# Nanobody changes at a tryptophan loop of a Claviceps SWIM-type protein

A tryptophan on a target loop is the most distinctive residue of this site, touching all three complementarity-determining regions (CDRs) of the starting nanobody. The target is a SWIM-type domain-containing protein from Claviceps. Every structure and every verdict on binding here comes from computation, with no experimental measurement behind it.

Target sequence: MRFVTAIIPIFFTYATALDRSCACNSLTPGSPWVYNWELTKYTCRHNYASAANYDSGSGRCIPNRGLMVFDQFQNDCIQAGTKDGFYRYNEDETVDTSQKLWVHYASATCD

Starting nanobody: DVQLVESGGGLVQPGGSLRLSCAASGFTLSSAPMSWFRQAPGKEREFIGAIRSRSDTTYYADSEKGRFTISRDNSKNTLYLQMNSLRPEDTAVYYCAAAVIDPGNGGRLSNYWGQGTLVTVSS

Predicted complex (target, then binder):
């Protein structure tokens, strides 16, 4: 941290935010930001299969150990939601690949 | 408790500018994604723009064409809408909204709205 500690205290706050759990949000123009449980579940399982679990009770992606990196999780929501597309899960927890989904905008909320 | 309070509305002449404020309490504004809306008399609520959490990245409705800018001041826990080149058709009640972690909703997000601030653009 020798080169950055003196000049970017606000930058470190953004770049190093670590959180206990995260969720994806989506926005379609005409509506406010909403929690998107389908995008959260997909992103959690797709990007964090061995490192985190989607908790259906809270609706959040919870790391098995340690903390979530906010910027990485937000980028994962955006990538799945707005670029690659994502899928729903069937009641038996298999991926429903019959319809790929997209959202207009995505973001994350972590705590 | 979560509360959003808009202010800064008033009467302005066409071509003028206004900055609206949305003061947040009960949560850290930078941790929640937020958005601005407006509703003109007799019309449906219209999306203006949005901002992501922990980021300055903003999105705008195509109809705004660069006249409006969303920003926030985390030290004041306040979101702003800067409106320039105002027209009579911008006359509306302006609302902010936030998606906030809600313990009363199982720790999921709930949307909260302010009560709005009136902007009148008239000669």
């Amino acid at each position: 941290m020798r080169f950055v500690t003196a000049i970017i205290p606000i930058f470190f706050t953004y770049a190093t935010a670590l959180d206990r759990s995260c969720a994806c949000n989506s926005l379609t123009p005409g509506s406010p930001w909403v929690y998107n449980w389908e995008l959260t579940k997909y992103t959690c399982r797709h990007n964090y299969a061995s490192a985190a679990n989607y908790d259906s009770g809270s609706g959040r992606c919870i790391p098995n150990r340690g903390l979530m990196v906010f910027d990485q999780f937000q980028n994962d929501c955006i990538q799945a939601g707005t670029k690659d597309g994502f899928y729903r899960y069937n009641e038996d927890e298999t991926v429903d690949t019959s319809q790929k989904l997209w959202v207009h905008y995505a973001s994350a909320t972590c705590d | 408790d979560v509360q959003l309070v808009e202010s800064g509305g008033g009467l302005v002449q066409p071509g003028g500018s206004l900055r609206l404020s949305c003061a947040a309490s009960g949560f850290t504004l930078s941790s929640a994604p937020m958005s601005w809306f407006r509703q003109a008399p007799g019309k449906e609520r219209e999306f203006i723009g949005a901002i992501r959490s922990r980021s300055d990245t903003t999105y705008y409705a195509d109809s705004e064409k660069g006249r409006f800018t969303i920003s926030r001041d985390n030290s004041k826990n306040t979101l702003y809408l800067q409106m320039n080149s105002l027209r009579p058709e911008d006359t509306a009640v302006y609302y902010c909204a936030a998606a906030v972690i809600d313990p009363g909703n199982g720790g999921r997000l709930s949307n909260y709205w302010g009560q709005g601030t009136l902007v009148t653009v008239s000669s």

Numbering is sequential along each chain and follows no antibody scheme. The tryptophan, target Trp33, lies against binder Pro33, Ala50, Arg52, Tyr59 and Ala99, while binder Arg54 forms a salt bridge with target Asp19. Each design is made from, and compared with, the baseline, meaning the best design so far.

## CDR3 and the surroundings of target Trp33

I101L changes a CDR3 isoleucine that rests on target Thr109 and Asp111. The design ranks far higher and becomes the baseline. Leu101 retains only the Asp111 contact, so the contacts do not explain the gain, though moving the side-chain branch away from the backbone may ease the fit.

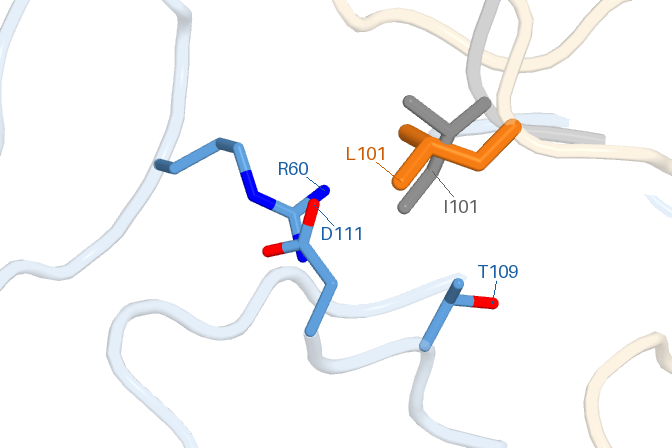
I101L beside target Arg60, Thr109 and Asp111, with the old side chain gray, the new one orange and target residues blue. Throughout, dashed lines are the polar contacts of just the one model drawn; the text goes by what most predictions agree on, which may be fewer bonds.

A50I enlarges a CDR2 alanine lying against target Trp33. By the score it is far inferior, and the baseline stands. No reliable pose emerges; the likely cause is too little room for a branched side chain beside the indole ring.

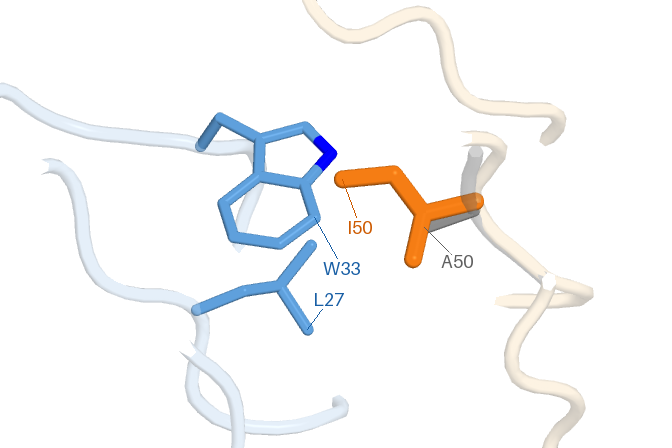
A50I, overlaid on the baseline pose, with target Leu27 and Trp33.

S35P+R52Y+R108G changes one residue in each CDR. Binder Ser35 grazes target Pro32, Arg52 meets target Trp33, Ile78 and Ser107, and Arg108 touches target Tyr35. The design ranks far lower and is dropped. It cannot be placed with confidence. Proline may disturb the binder's strand, but the three effects cannot be separated.

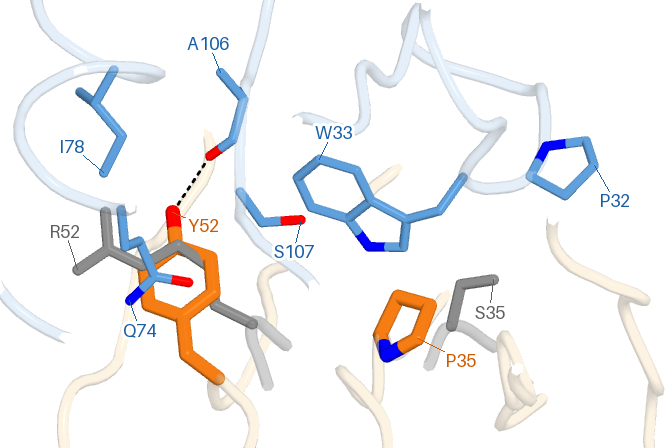
R52Y and S35P near target Pro32, Trp33, Ile78 and Ser107.

In A99F+N105S+G106A, all in CDR3, Ala99 starts against target Trp33, Asn105 has no steady partner and Gly106 only brushes target Ser58. This design is superior by the score, and all three changes carry forward. Phe99 spans target Asn25, Trp33, Val34 and Tyr35, while Ser105 and Ala106 make no lasting contact. Binder Arg52 and Ser53 gain contacts with target Gln74, and binder Ile51 and Arg108 lose their contacts with target Trp33 and Tyr35. The ring's broad coverage of the loop is the plausible benefit, although it is not tested alone.

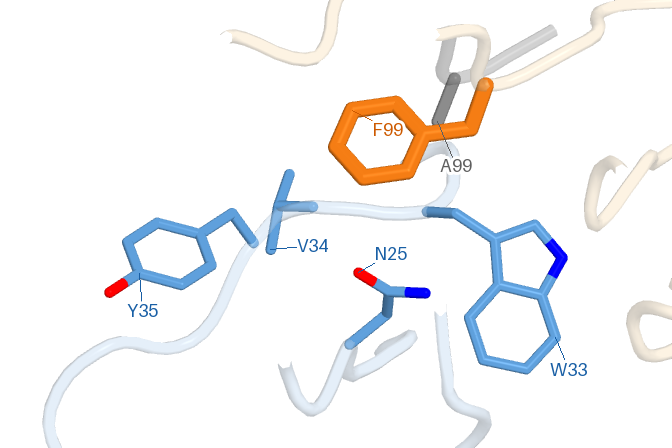
A99F with target Asn25, Trp33, Val34 and Tyr35.

F99L+L101I replaces that ring and reverts binder Leu101, which in this baseline touches target Thr109 and Asp111. The rank is about the same, so the baseline stays. The pose differs, however: Leu99 skims target Ser26, Asn36 and Arg88, and Ile101 meets the target's Gln99 and Leu101. A similar rank can thus conceal a different modelled interface.

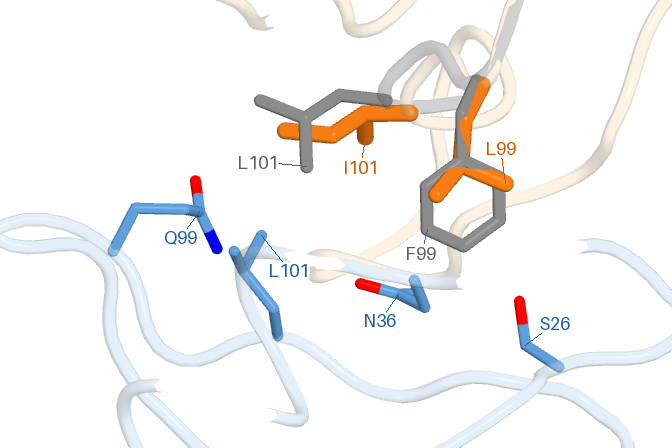
F99L+L101I with target Ser26, Asn36, Gln99 and Leu101, the baseline overlaid on the variant's pose.

P33D+R52A+S53G alters binder Pro33, on target Trp33; Arg52, on target Gln74, Ile78 and Ser107; and Ser53, hydrogen-bonded to target Gln74 and the Ala108 backbone. The combination is far inferior by the score and is set aside. Its placement is uncertain, but a charge beside the indole is one possible cause.

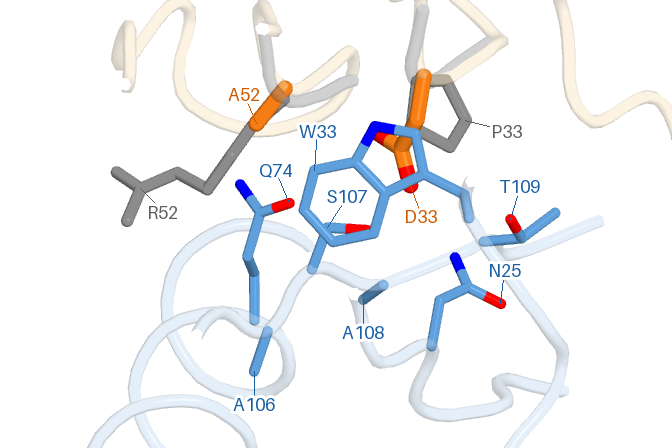
R52A and P33D, overlaid on the baseline pose, near target Trp33, Gln74 and Ser107.

R52T+F99V+G107W shortens the same arginine, removes the Phe99 ring from the target loop, and enlarges Gly107, whose backbone hydrogen-bonds to target Arg60. It ranks lower and is not kept. Thr52 touches target Trp33 and Ser107, Trp107 preserves the backbone bond, and Val99 reaches only Trp33. Reduced coverage of the loop, including binder Asn111 leaving target Pro32, may outweigh new hydrogen bonds from CDR2.

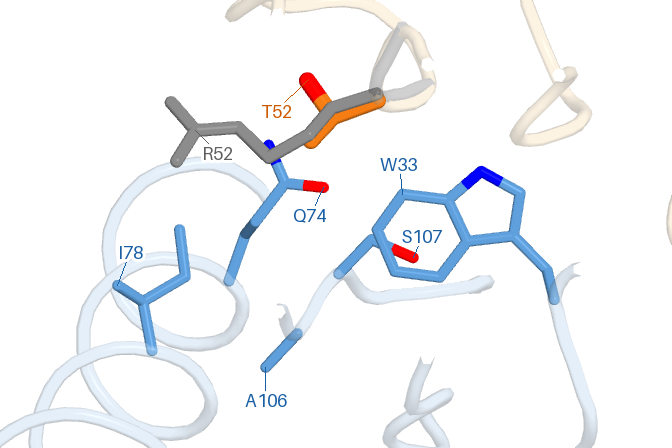
R52T with target Trp33, Gln74, Ile78 and Ser107.

F99I+L109H changes binder Phe99, on target Asn25 and Trp33 through Tyr35, together with Leu109, on target Thr109. The score places it far below the baseline, which remains. With no dependable pose, either a poorly fitting isoleucine or the more polar histidine could be responsible.

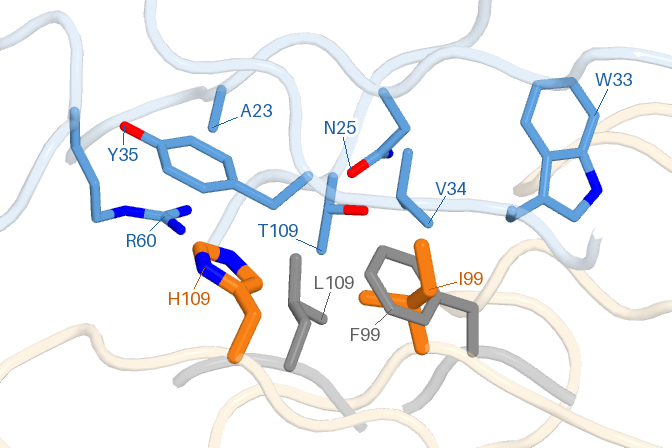
F99I+L109H near target Asn25, Trp33, Tyr35 and Thr109.

## CDR1 and CDR2 between the target's loop and helix

Y59E puts a carboxylate in place of a CDR2 tyrosine that lies against target Trp33 and Tyr105. The design ranks far lower and is discarded. Glu59 keeps Tyr105 but loses Trp33, and a new hydrogen bond from binder Arg52 to the target Ala106 backbone does not compensate. An aromatic face appears to suit these two target rings better than a charge.

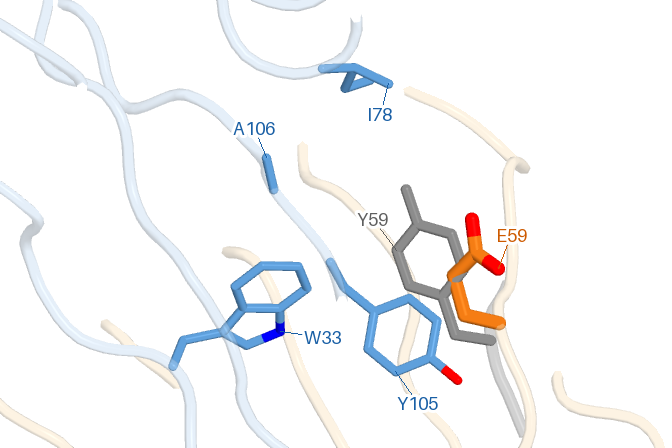
Y59E with target Trp33, Ile78, Tyr105 and Ala106.

P33D alone changes the CDR1 proline resting on target Trp33. It is inferior by the score, and proline stays. The binder adopts another pose, where Asp33 forms a salt bridge with target Arg88 but sits near the like charge of target Glu38. Aspartate is probably a poor substitute for proline's compact, nonpolar surface against the indole.

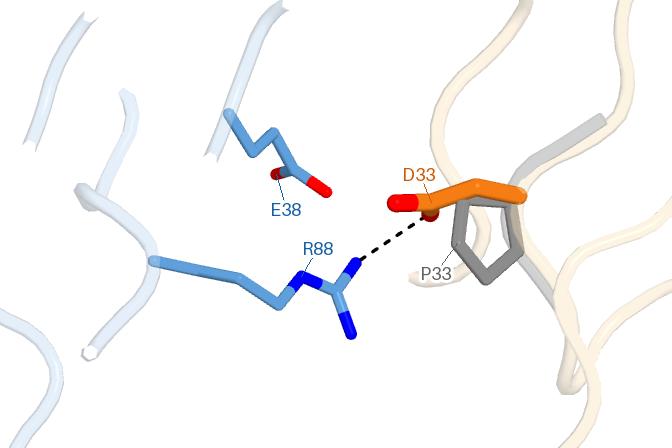
P33D with target Glu38 and Arg88, the baseline overlaid on the variant's pose.

R52Y+R54F+S55T reworks CDR2. Arg52 lies along target Gln74, Ile78 and Ser107, and Ser55 grazes Gln74. Arg54 pairs with target Asp19, leans on Phe70 and hydrogen-bonds to the Cys110 backbone. This design ranks far lower and goes no further. Tyr52 meets target Trp33, Gln74 and Ile78, Thr55 has no steady partner, and Phe54 keeps only Phe70. Losing the polar contacts of Arg54 probably matters, as may the lost hydrogen bonds from binder Met34 and Ser53.

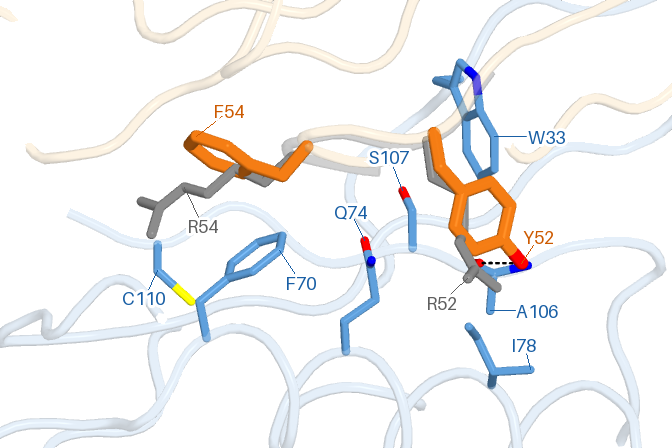
R52Y and R54F near target Trp33, Phe70, Gln74 and Cys110.

R52A+T57I trims Arg52 back from target Gln74, Ile78 and Ser107 and replaces binder Thr57, which has no steady contact. The result is far superior by the score and becomes the baseline. Ala52 hardly reaches the target, while Ile57 now covers Ile78 on the target helix. Binder Ser53 loses a hydrogen bond to target Gln74 but gains contact with Phe70, and the backbone of binder Tyr60 bonds to target Tyr105. Removing the arginine may clear space for a hydrophobic contact between the isoleucines.

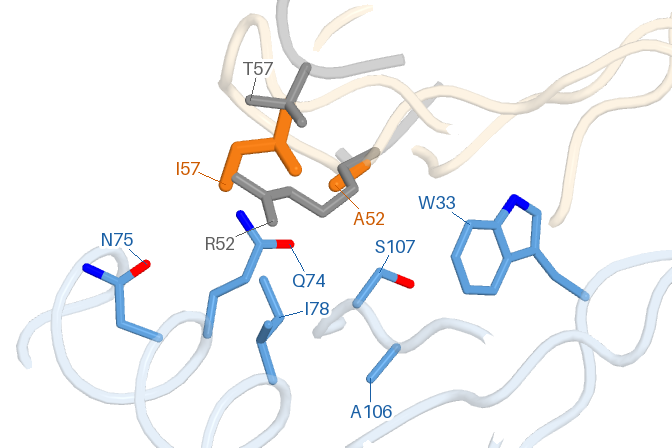
R52A+T57I with target Trp33, Gln74, Ile78 and Ser107.

A52E+Y59H changes that alanine, close to target Gln74 and Ser107, and Tyr59, which touches target Trp33 and Tyr105 and now bonds to the Ala106 backbone. It ranks far lower, leaving the baseline in place. No pose is convincing. A poorly accommodated charge at 52 and a smaller ring at 59 could both contribute.

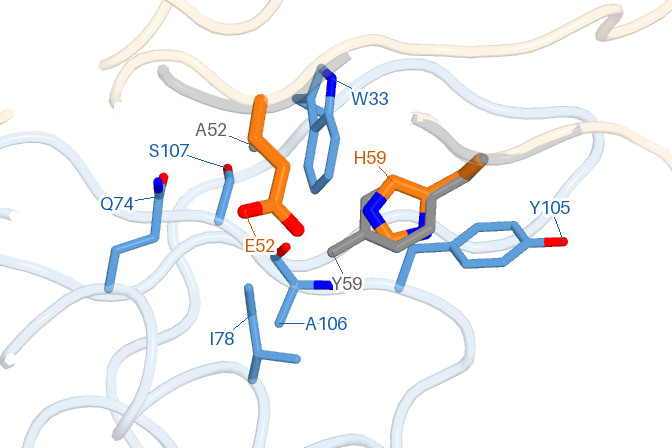
A52E+Y59H, overlaid on the baseline pose, near target Trp33, Gln74 and Tyr105.

P33Y swaps the binder proline on target Trp33 for a large aromatic residue. By the score this design is far inferior, and it is dropped. It has no trustworthy pose. Taken with the aspartate result, this suggests that the position depends on proline's small size or rigid backbone.

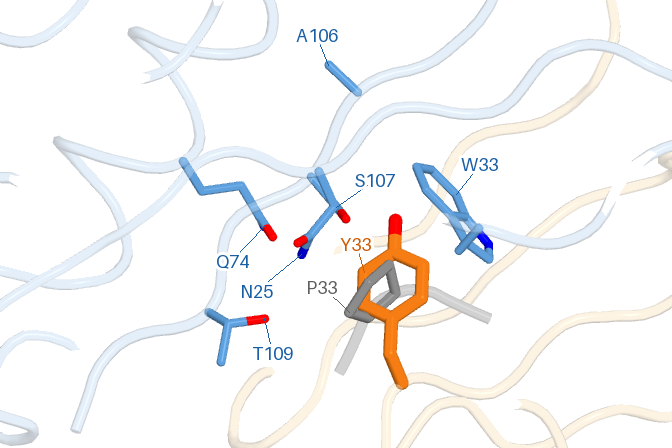
P33Y near target Asn25, Trp33, Ser107 and Thr109.

P33Q+I57V+L109Q changes binder residues that touch target Trp33, Ile78 and Thr109, respectively. The design ranks far lower and is not retained. In a different pose, Gln33 rests on target Trp37 and bonds to the Tyr35 and Trp37 backbones, Val57 meets target Ser56, and Gln109 contacts target Leu101 and Trp102. Loss of the proline may drive the shift, as with P33D, but it is not isolated here.

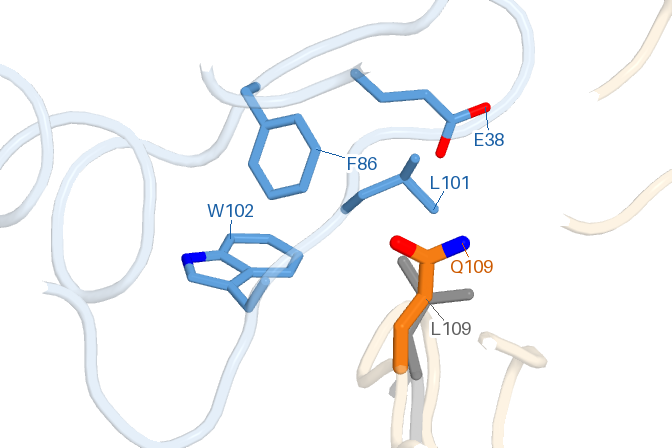
L109Q with target Glu38, Phe86, Leu101 and Trp102, the baseline overlaid on the variant's pose.

## Along the target's C-terminal strand

S53G removes the side chain of a CDR2 serine that touches target Phe70 and hydrogen-bonds to Gln74 and the Ala108 backbone. The rank is essentially unchanged, and the baseline keeps serine. Gly53 retains only the backbone bond to Gln74, and binder Ile57 slips off target Ile78. The serine side chain therefore seems dispensable, and the Ile57 contact may be too.

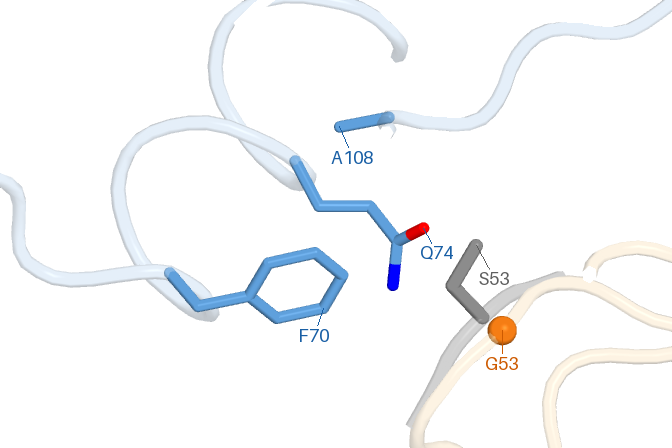
S53G with target Phe70, Gln74 and Ala108.

R54I+Y59K+N111W replaces Arg54, the partner of target Asp19, Phe70 and Cys110; Tyr59, on target Trp33, Tyr105 and Ala106; and Asn111, which touches target Pro32 and bonds to the Trp33 backbone. It is far inferior by the score and is rejected. No credible pose results, plausibly because a salt bridge, aromatic packing and hydrogen bonds are removed together.

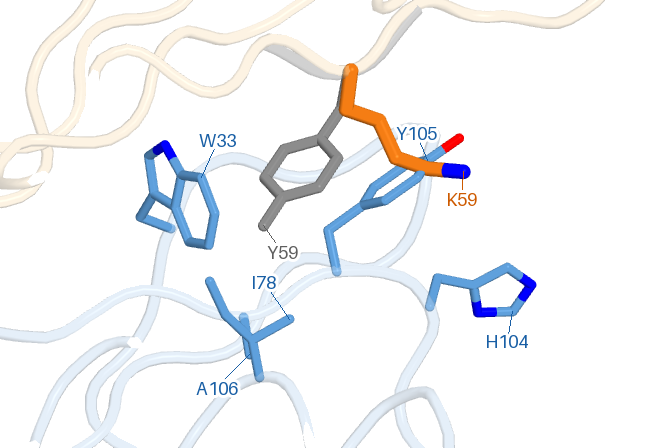
Y59K, overlaid on the baseline pose, near target Trp33, Tyr105 and Ala106.

L109A shortens the CDR3 leucine lying on target Thr109. It ranks about level with the baseline, which is kept. Ala109 has no steady contact, suggesting that the leucine's packing adds little to predicted binding.

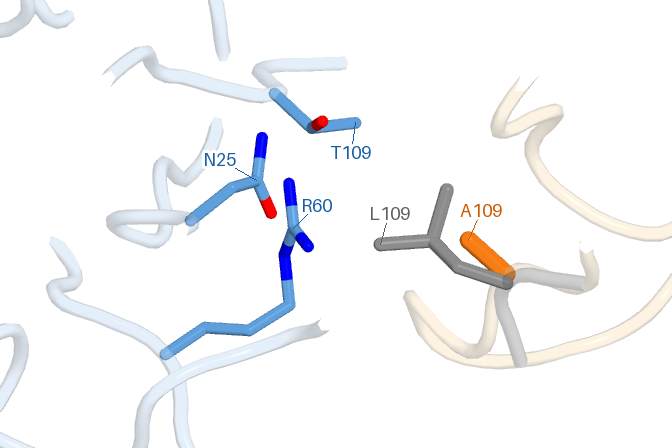
L109A with target Asn25, Arg60 and Thr109.

A52R+L109A pairs the same truncation with a return to arginine at binder position 52, where alanine only grazes target Gln74 and Ser107. The design ranks far lower and is not adopted. Arg52 again lies on target Gln74, Ile78 and Ser107, while binder Ser53 loses Phe70 and Ile57 loses Ile78. Because L109A alone is neutral, the arginine is the likely cause. It may crowd CDR2 against the helix, despite touching more of the target than alanine does.

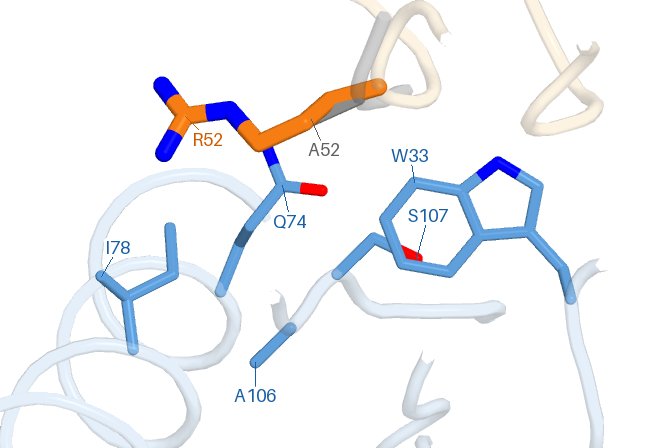
A52R with target Trp33, Gln74, Ile78 and Ser107.

## The whole interface

The best design overall carries R52A+T57I+A99F+L101 from I101L together with N105S+G106A. It ranks far higher than the starting nanobody, and its interface is predicted with confidence.

Final sequence: DVQLVESGGGLVQPGGSLRLSCAASGFTLSSAPMSWFRQAPGKEREFIGAIASRSDITYYADSEKGRFTISRDNSKNTLYLQMNSLRPEDTAVYYCAAFVLDPGSAGRLSNYWGQGTLVTVSS

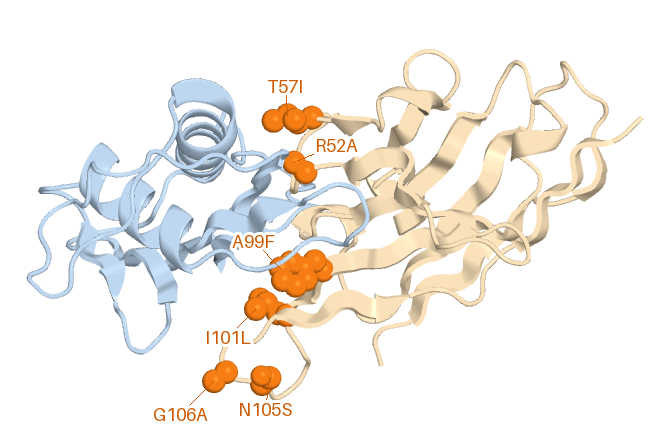
The final complex, with the target pale blue, the binder pale orange and side chains that differ from the start as orange spheres.

The predictions favor a binder that surrounds target Trp33 with compact residues at 33 and 50, namely proline and alanine, and aromatic rings at 59 and 99. Single changes support Pro33, Ala50 and Tyr59. The case for Phe99 rests on combined changes, and one design with leucine there ranks similarly in another pose. Framework Phe37, Phe47 and Trp113 cover the adjoining stretch of the target but are untested.

Toward the target's helix and last strand, the predictions prefer a small residue at binder position 52 paired with isoleucine at 57, and leucine at 101. Binder Arg54 appears worth keeping opposite target Asp19, although it is never changed alone, while the side chains at 53 and 109 can each be trimmed at little cost. The predictions disfavor bulk at 33 or 50, a negative charge at 33 or 59, and arginine at 52 once Ile57 is present.